The binder covers a helical patch on an antitoxin Xre/MbcA/ParS toxin-binding domain-containing protein from an unclassified Synechococcus. This surface mixes positively charged, small polar and hydrophobic side chains.

Target sequence: MPSPLQWHEAPLAVRMDLLRRGVPANWLRQSEQAMTLTRSSLCNLLGLKVSTVNRKLLKRCLLNPDESERLMGLQHLIGQVEAVVRDCGDGSRFDAGRWLADWLQRPNRALGGDLPAEFMDTAVGREQVGRLIGAQRSGSYM

Starting binder, an 83-residue minibinder: SSLFEKIDKSLDDLKKAYKAFKKGEKKGDKEAEKNYFKEVDKLLVLLYKMQALYDKAKKEGDEGAAAFLEYRAKLVDKRVDKI

Co-folded model of the target and the binder:
């Protein structure tokens, strides 16, 4: 699986081509590890059916395009966090996956007190989360 | 003998774990859910070992071993479909 930063910075055409073909279900296991989330929690976050994902893992299948977009949308957001931290001059290791997993569970005023995690199951919701992450650059807490 | 026997046993255990998961799903049985995911991960480890044997057979040109491993992988896929 491309790193979060590689995926975030990849050309749009490359990302679209891969998503249309589908990504390996095994990439979901890498996101579980990166975010320190259970498979159930990760599937719930993204609106994926855990039994469908498990079957695809065991058969070494590709996710379909919709499932792939959900997973890689998450990868894109982790990469956005990594890009922000890099641009702030922090060359040390920063655990963007764990940070994002924790941050998604914090009530957010821009969402009327809702959790950003509640927005992660749709593409438009993930876009809104991306805008909130971008707004963190203008704040003094990254 | 030992890898395929472990795979067959793991498939049996996974089937039981999935049935328990489905029965406990409405009640929110977290132990059954945790056990089901544990059994999936155990089988995945065994399947990665089988993949490594297949990759070695292909690299060494052992077409008989590769064909046998491919056949066994298809049997596993069929059993997974029935779960």

All structures and changes in binding here come from computation, not experiment. Each design adds one mutation to the incumbent, the best binder so far, and is compared with it.

Binder Q51, in helix 2, only grazes target R60. What is the binding outcome of Q51F?

Prediction: An improvement. The phenylalanine packs against R60, probably because a ring offers the arginine a broad surface to lie on. Binder F21 also gains contact with target V50, and binder F37 with target R39. This design becomes the incumbent.

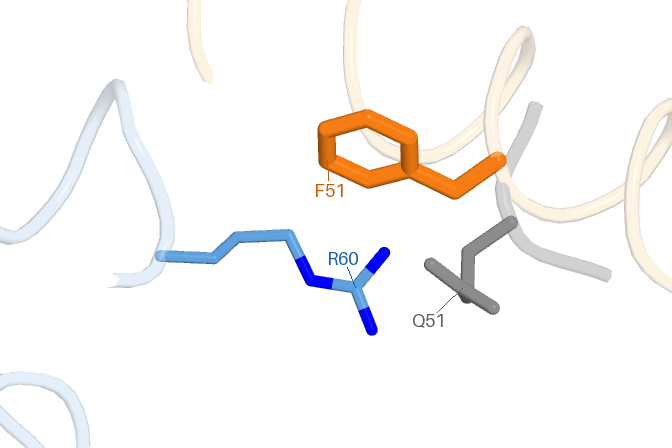
Q51F beside target R60, with the old side chain in gray, the new one in orange and target residues in blue. Throughout, dashed lines are the polar contacts of just the one model drawn; a bond that most other predictions lack is treated as absent in the text.

Binder F51 now rests against target R60. Does F51M make the binder stickier?

Prediction: Yes, stickier. Methionine also packs on R60, so an aromatic ring is not required. A flexible nonpolar chain may fit better, though the contacts do not explain the gain. M51 is carried forward.

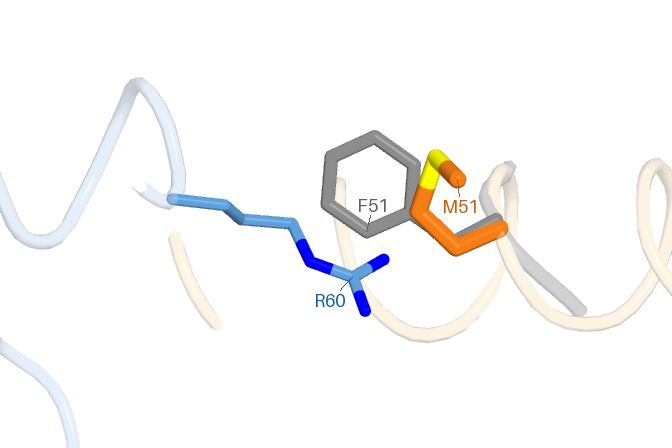
F51M beside target R60.

Binder F37, in helix 2, lies against target R39, S40 and V50. Does F37D render the binder less effective?

Prediction: No, about equally effective. Aspartate still touches R39 and hydrogen-bonds to target S40 and N54, while binder Y36 loses its own hydrogen bond to N54. The new bonds may just offset the lost ring and the cost of partly burying a charge. The incumbent stays.

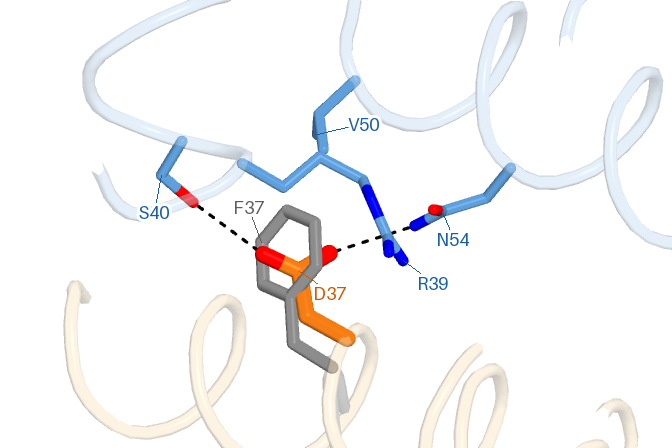
F37D with target R39, S40, V50 and N54.

Binder L44, in helix 2, packs against target L57 and L58. What does L44N do to binding?

Prediction: A large reduction. The binder no longer has a reliably modelled placement, so new contacts cannot be read. A short polar amide is probably a poor partner for two leucines. L44 is kept.

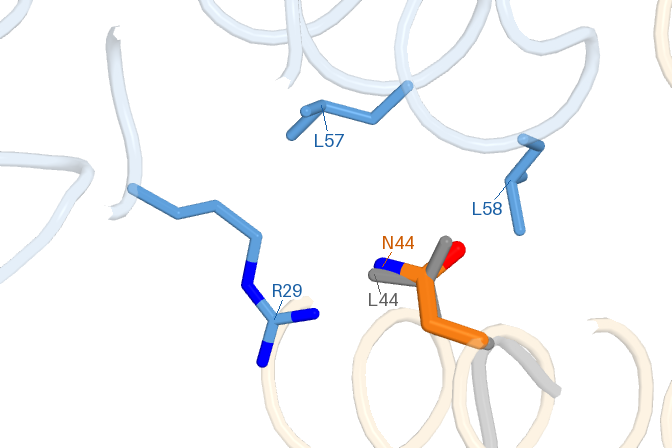
L44N laid onto the earlier design's pose, with target R29, L57 and L58.

Binder Y48, in helix 2, hydrogen-bonds to target N26 in the starting design but has no consistent partner in the incumbent. Does Y48E make the binder stickier?

Prediction: Yes, stickier. Glutamate forms a salt bridge with target R29, and this pairing of opposite charges is the likely source of the gain. The new incumbent carries E48 and M51.

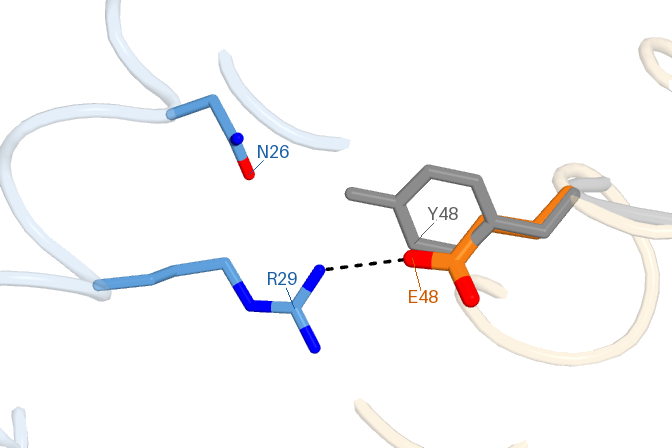
Y48E with target N26 and R29.

Binder L44 still sits against target L57 and L58. Does L44K render the binder less effective?

Prediction: Yes, far less effective. Again the modelled arrangement is too uncertain to interpret. Lysine brings a charge to a hydrophobic spot, and together with L44N this suggests that the position needs a nonpolar side chain. The mutation is dropped.

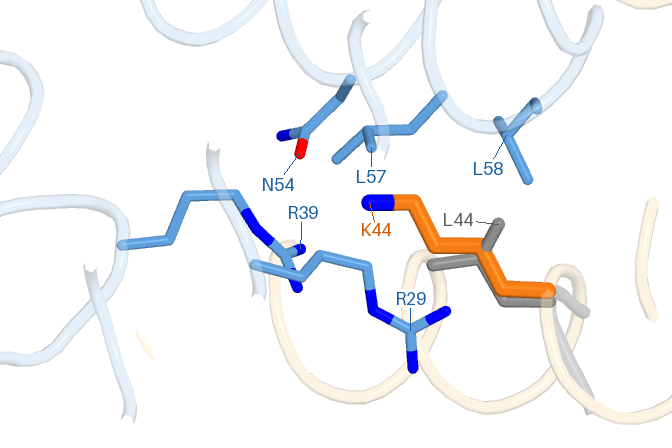
L44K laid onto the earlier design's pose, with target R29, R39, N54, L57 and L58.

Binder D77, in helix 3, packs against target K59. What is the binding outcome of D77A?

Prediction: No meaningful shift. Alanine keeps the contact with K59, which suggests that the negative charge here contributes little. The incumbent retains D77.

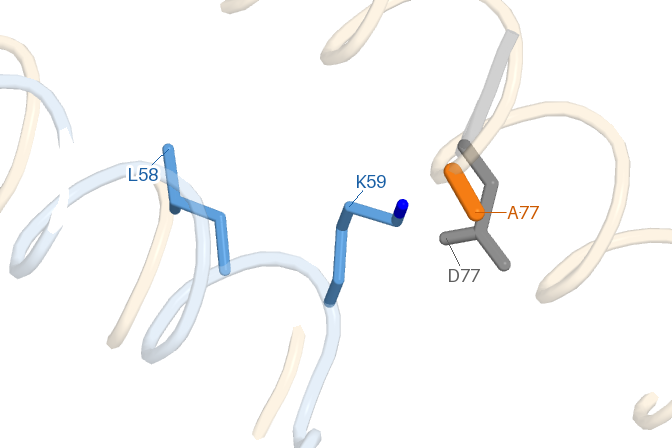
D77A with target L58 and K59.

In the incumbent, binder F37 touches target R39, S40, V50 and N54. Does F37Y make the binder stickier?

Prediction: No, less sticky. Tyrosine keeps only S40 and V50. Binder F21 loses target V50 and binder E33 loses its hydrogen bond to target S40, although binder V80 gains a backbone hydrogen bond to target R55. The added hydroxyl may make the ring too long for this site. F37 stays.

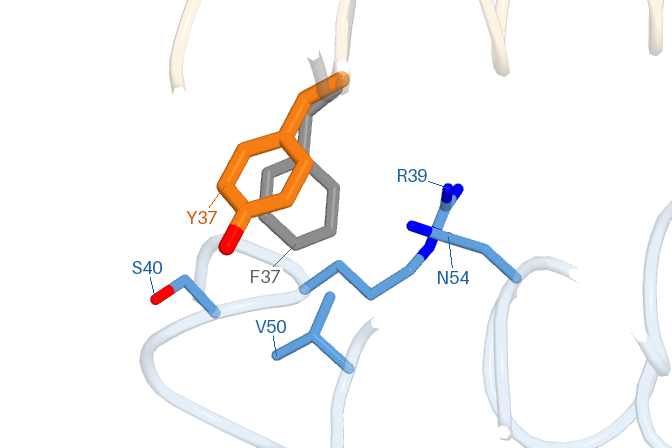
F37Y with target R39, S40, V50 and N54.

Binder D77 remains next to target K59. Does D77R render the binder less effective?

Prediction: Yes, less effective. Arginine still packs on K59, but puts one positive charge beside another. Since alanine is tolerated, repulsion or added bulk is a likelier cause than the loss of the acid. The incumbent is unchanged.

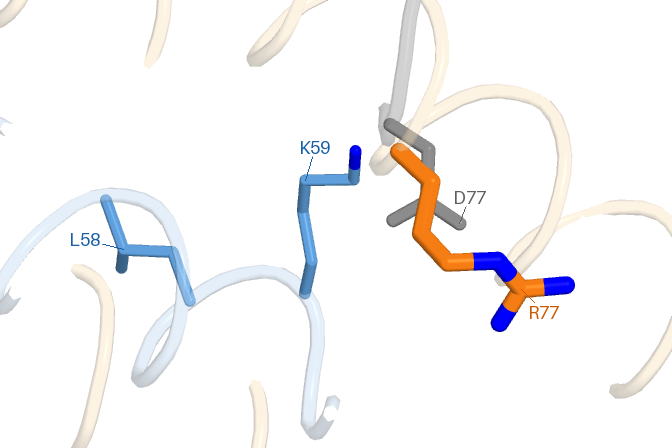
D77R with target L58 and K59.

Binder L47, in helix 2, leans on target L58. How does binding respond to L47M?

Prediction: No meaningful shift. Methionine gives up L58 and only brushes target R60, so this particular contact with L58 appears dispensable. L47 remains.

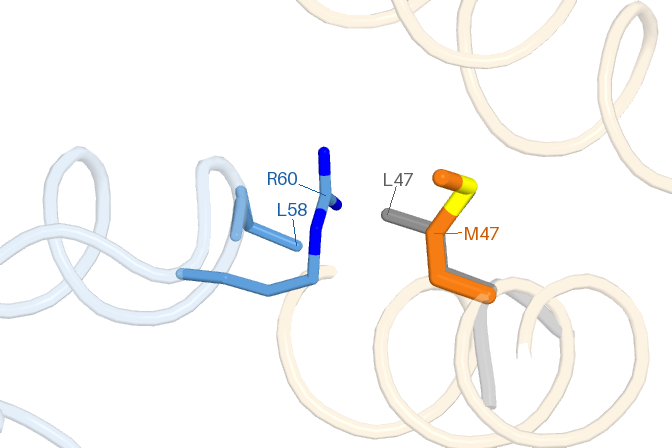
L47M with target L58 and R60.

Binder V80, in helix 3, nestles against target R55, L58 and K59. Does V80L make the binder stickier?

Prediction: No, less sticky. Leucine keeps L58 and K59 but loses R55. Packing also disappears between binder F37 and target N54, and between binder D81 and target K59. The longer side chain may nudge the helices out of their fit. V80 is kept.

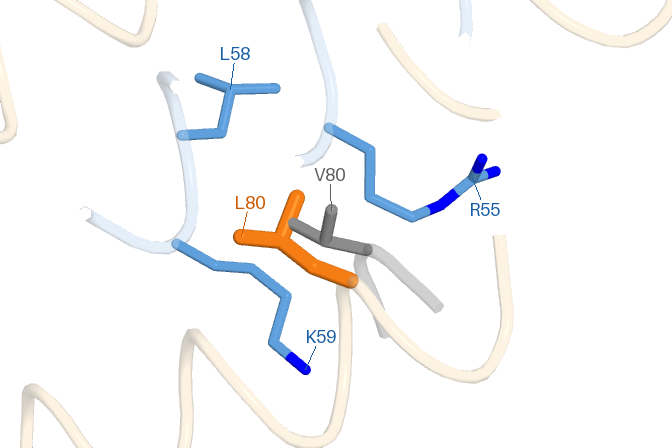
V80L with target R55, L58 and K59.

Starting again from binder V80 against target R55, L58 and K59, does V80A render the binder less effective?

Prediction: Yes, far less effective. Alanine also loses R55, while binder Y36 comes away from target N54 and binder F21 from target V50. With both a larger and a smaller residue doing worse, the site seems to suit the size and shape of valine, which stays.

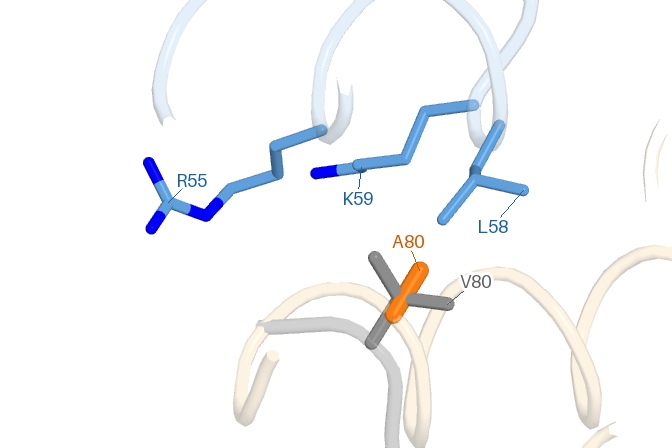
V80A with target R55, L58 and K59.

Binder D81, in helix 3, packs against target K59 and forms a salt bridge with it. What is the binding outcome of D81S?

Prediction: No meaningful shift. Serine hydrogen-bonds to K59, which appears to be an adequate substitute for the charge pair. The incumbent keeps D81.

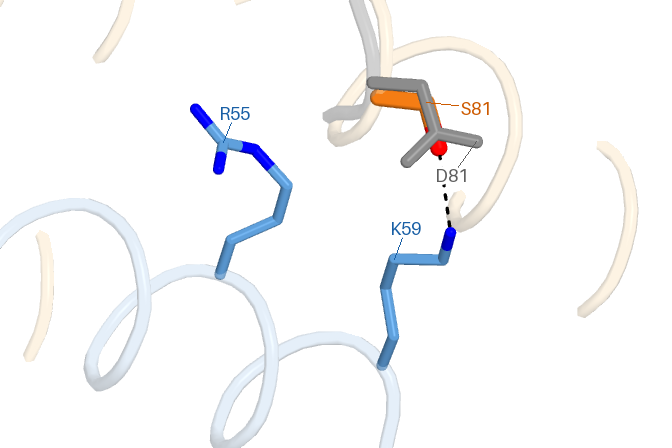
D81S with target R55 and K59.

Binder V40, in helix 2, packs against target N54 and L58. Does V40A make the binder stickier?

Prediction: No, far less sticky. Alanine hardly reaches either residue. Removing two methyl groups probably leaves a gap in the middle of the interface. The mutation is discarded.

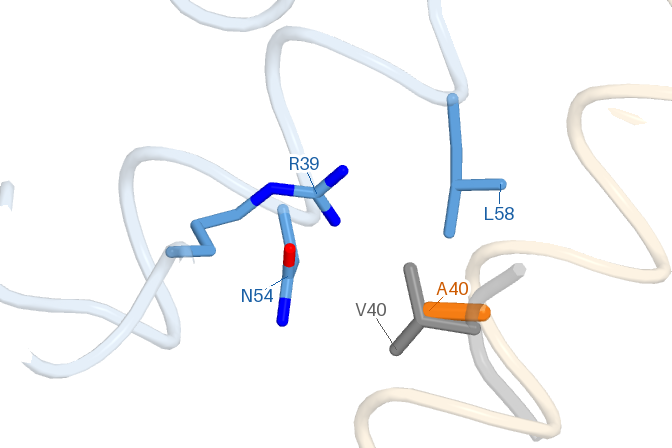
V40A with target R39, N54 and L58.

Binder F37 still contacts target R39, S40, V50 and N54. Does F37N render the binder less effective?

Prediction: No, more effective. Asparagine hydrogen-bonds to S40 and N54, as aspartate does, but perhaps without the cost of burying a charge. Binder E33 picks up target V50, binder Y36 picks up target S51, and binder V80 gains a backbone hydrogen bond to target R55. Y36 loses its hydrogen bond to N54, and binder L47 leaves target L58. N37 joins E48 and M51 in the incumbent.

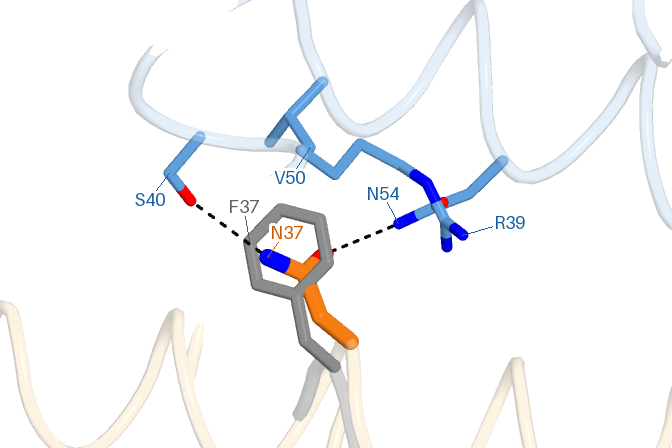
F37N with target R39, S40, V50 and N54.

Binder L43, in helix 2, touches target L58. What does L43N do to binding?

Prediction: No meaningful shift. Asparagine still packs on L58, and binder L14 and L47 now reach it too, which may compensate for the lost leucine. Binder V80 trades its backbone hydrogen bond to target R55 for packing. L43 stays.

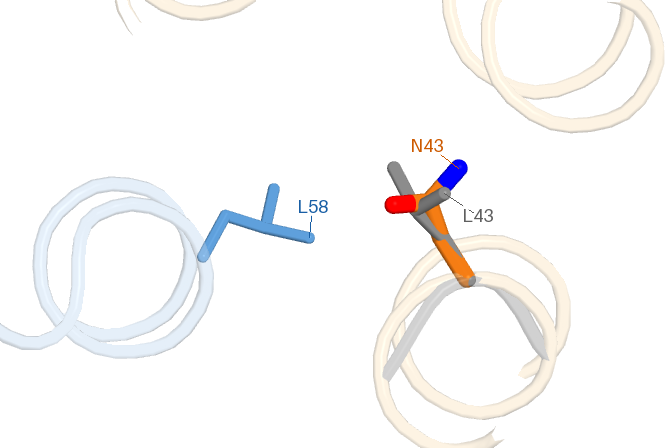
L43N beside target L58.

Binder A73, in helix 3, makes no consistent contact with the target. Does A73D make the binder stickier?

Prediction: No, about equally sticky. Aspartate forms a salt bridge with target R60, but binder D77 and D81 stop packing on target K59, and binder V80 loses its backbone hydrogen bond to target R55. The gain and losses may cancel. A73 is retained.

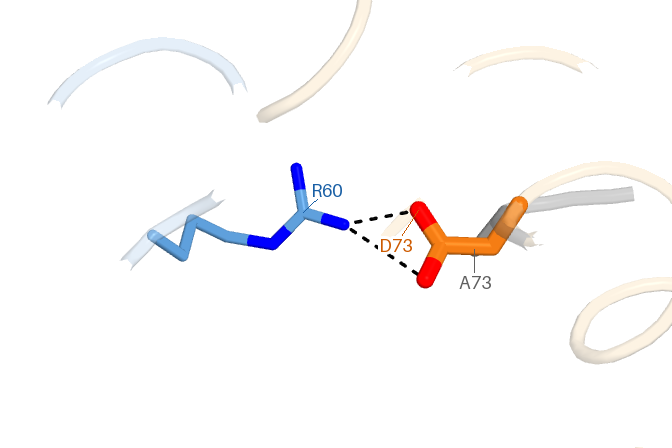
A73D beside target R60.

The best design overall carries F37N, Y48E and Q51M, the last reached by way of phenylalanine. It is predicted to bind far better than the starting binder, with a confidently modelled interface.

Final binder: SSLFEKIDKSLDDLKKAYKAFKKGEKKGDKEAEKNYNKEVDKLLVLLEKMMALYDKAKKEGDEGAAAFLEYRAKLVDKRVDKI

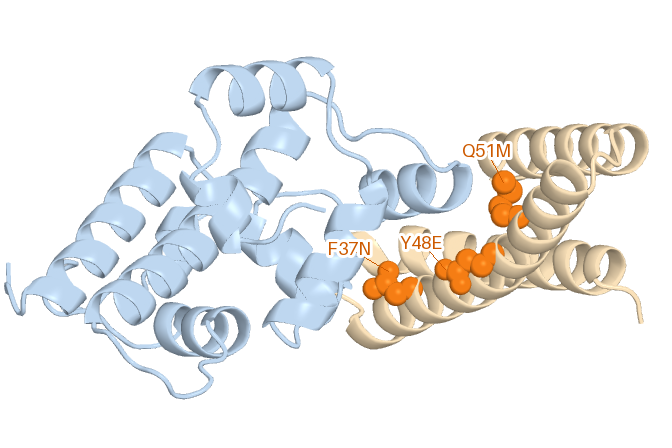
The final complex, with the target in pale blue, the binder in pale orange and the side chains that differ from the start as orange spheres.

The predictions favor a closely fitted hydrophobic core around target L58. Binder V40, L44 and V80 carry it: position 44 wants a nonpolar side chain such as leucine, and positions 40 and 80 do best with valine among the residues tried. Binder positions 43 and 47 are more forgiving.

Around that core, they favor a small neutral amide at binder position 37 to hydrogen-bond with target S40 and N54, and glutamate at 48 to pair with target R29. Methionine is preferred at 51, although its contact with target R60 is absent from the final model, leaving its role uncertain. Binder D41 pairs with target R39 in both the starting and final designs, but its contribution is untested.

The changes to avoid are a polar or charged residue at binder position 44, shrinking 40 or 80, enlarging 80, tyrosine at 37 and arginine at 77 beside target K59. Salt bridges need judging individually: adding the one at 48 improves predicted binding, whereas adding one at 73 or replacing the one at 81 with a hydrogen bond makes little difference.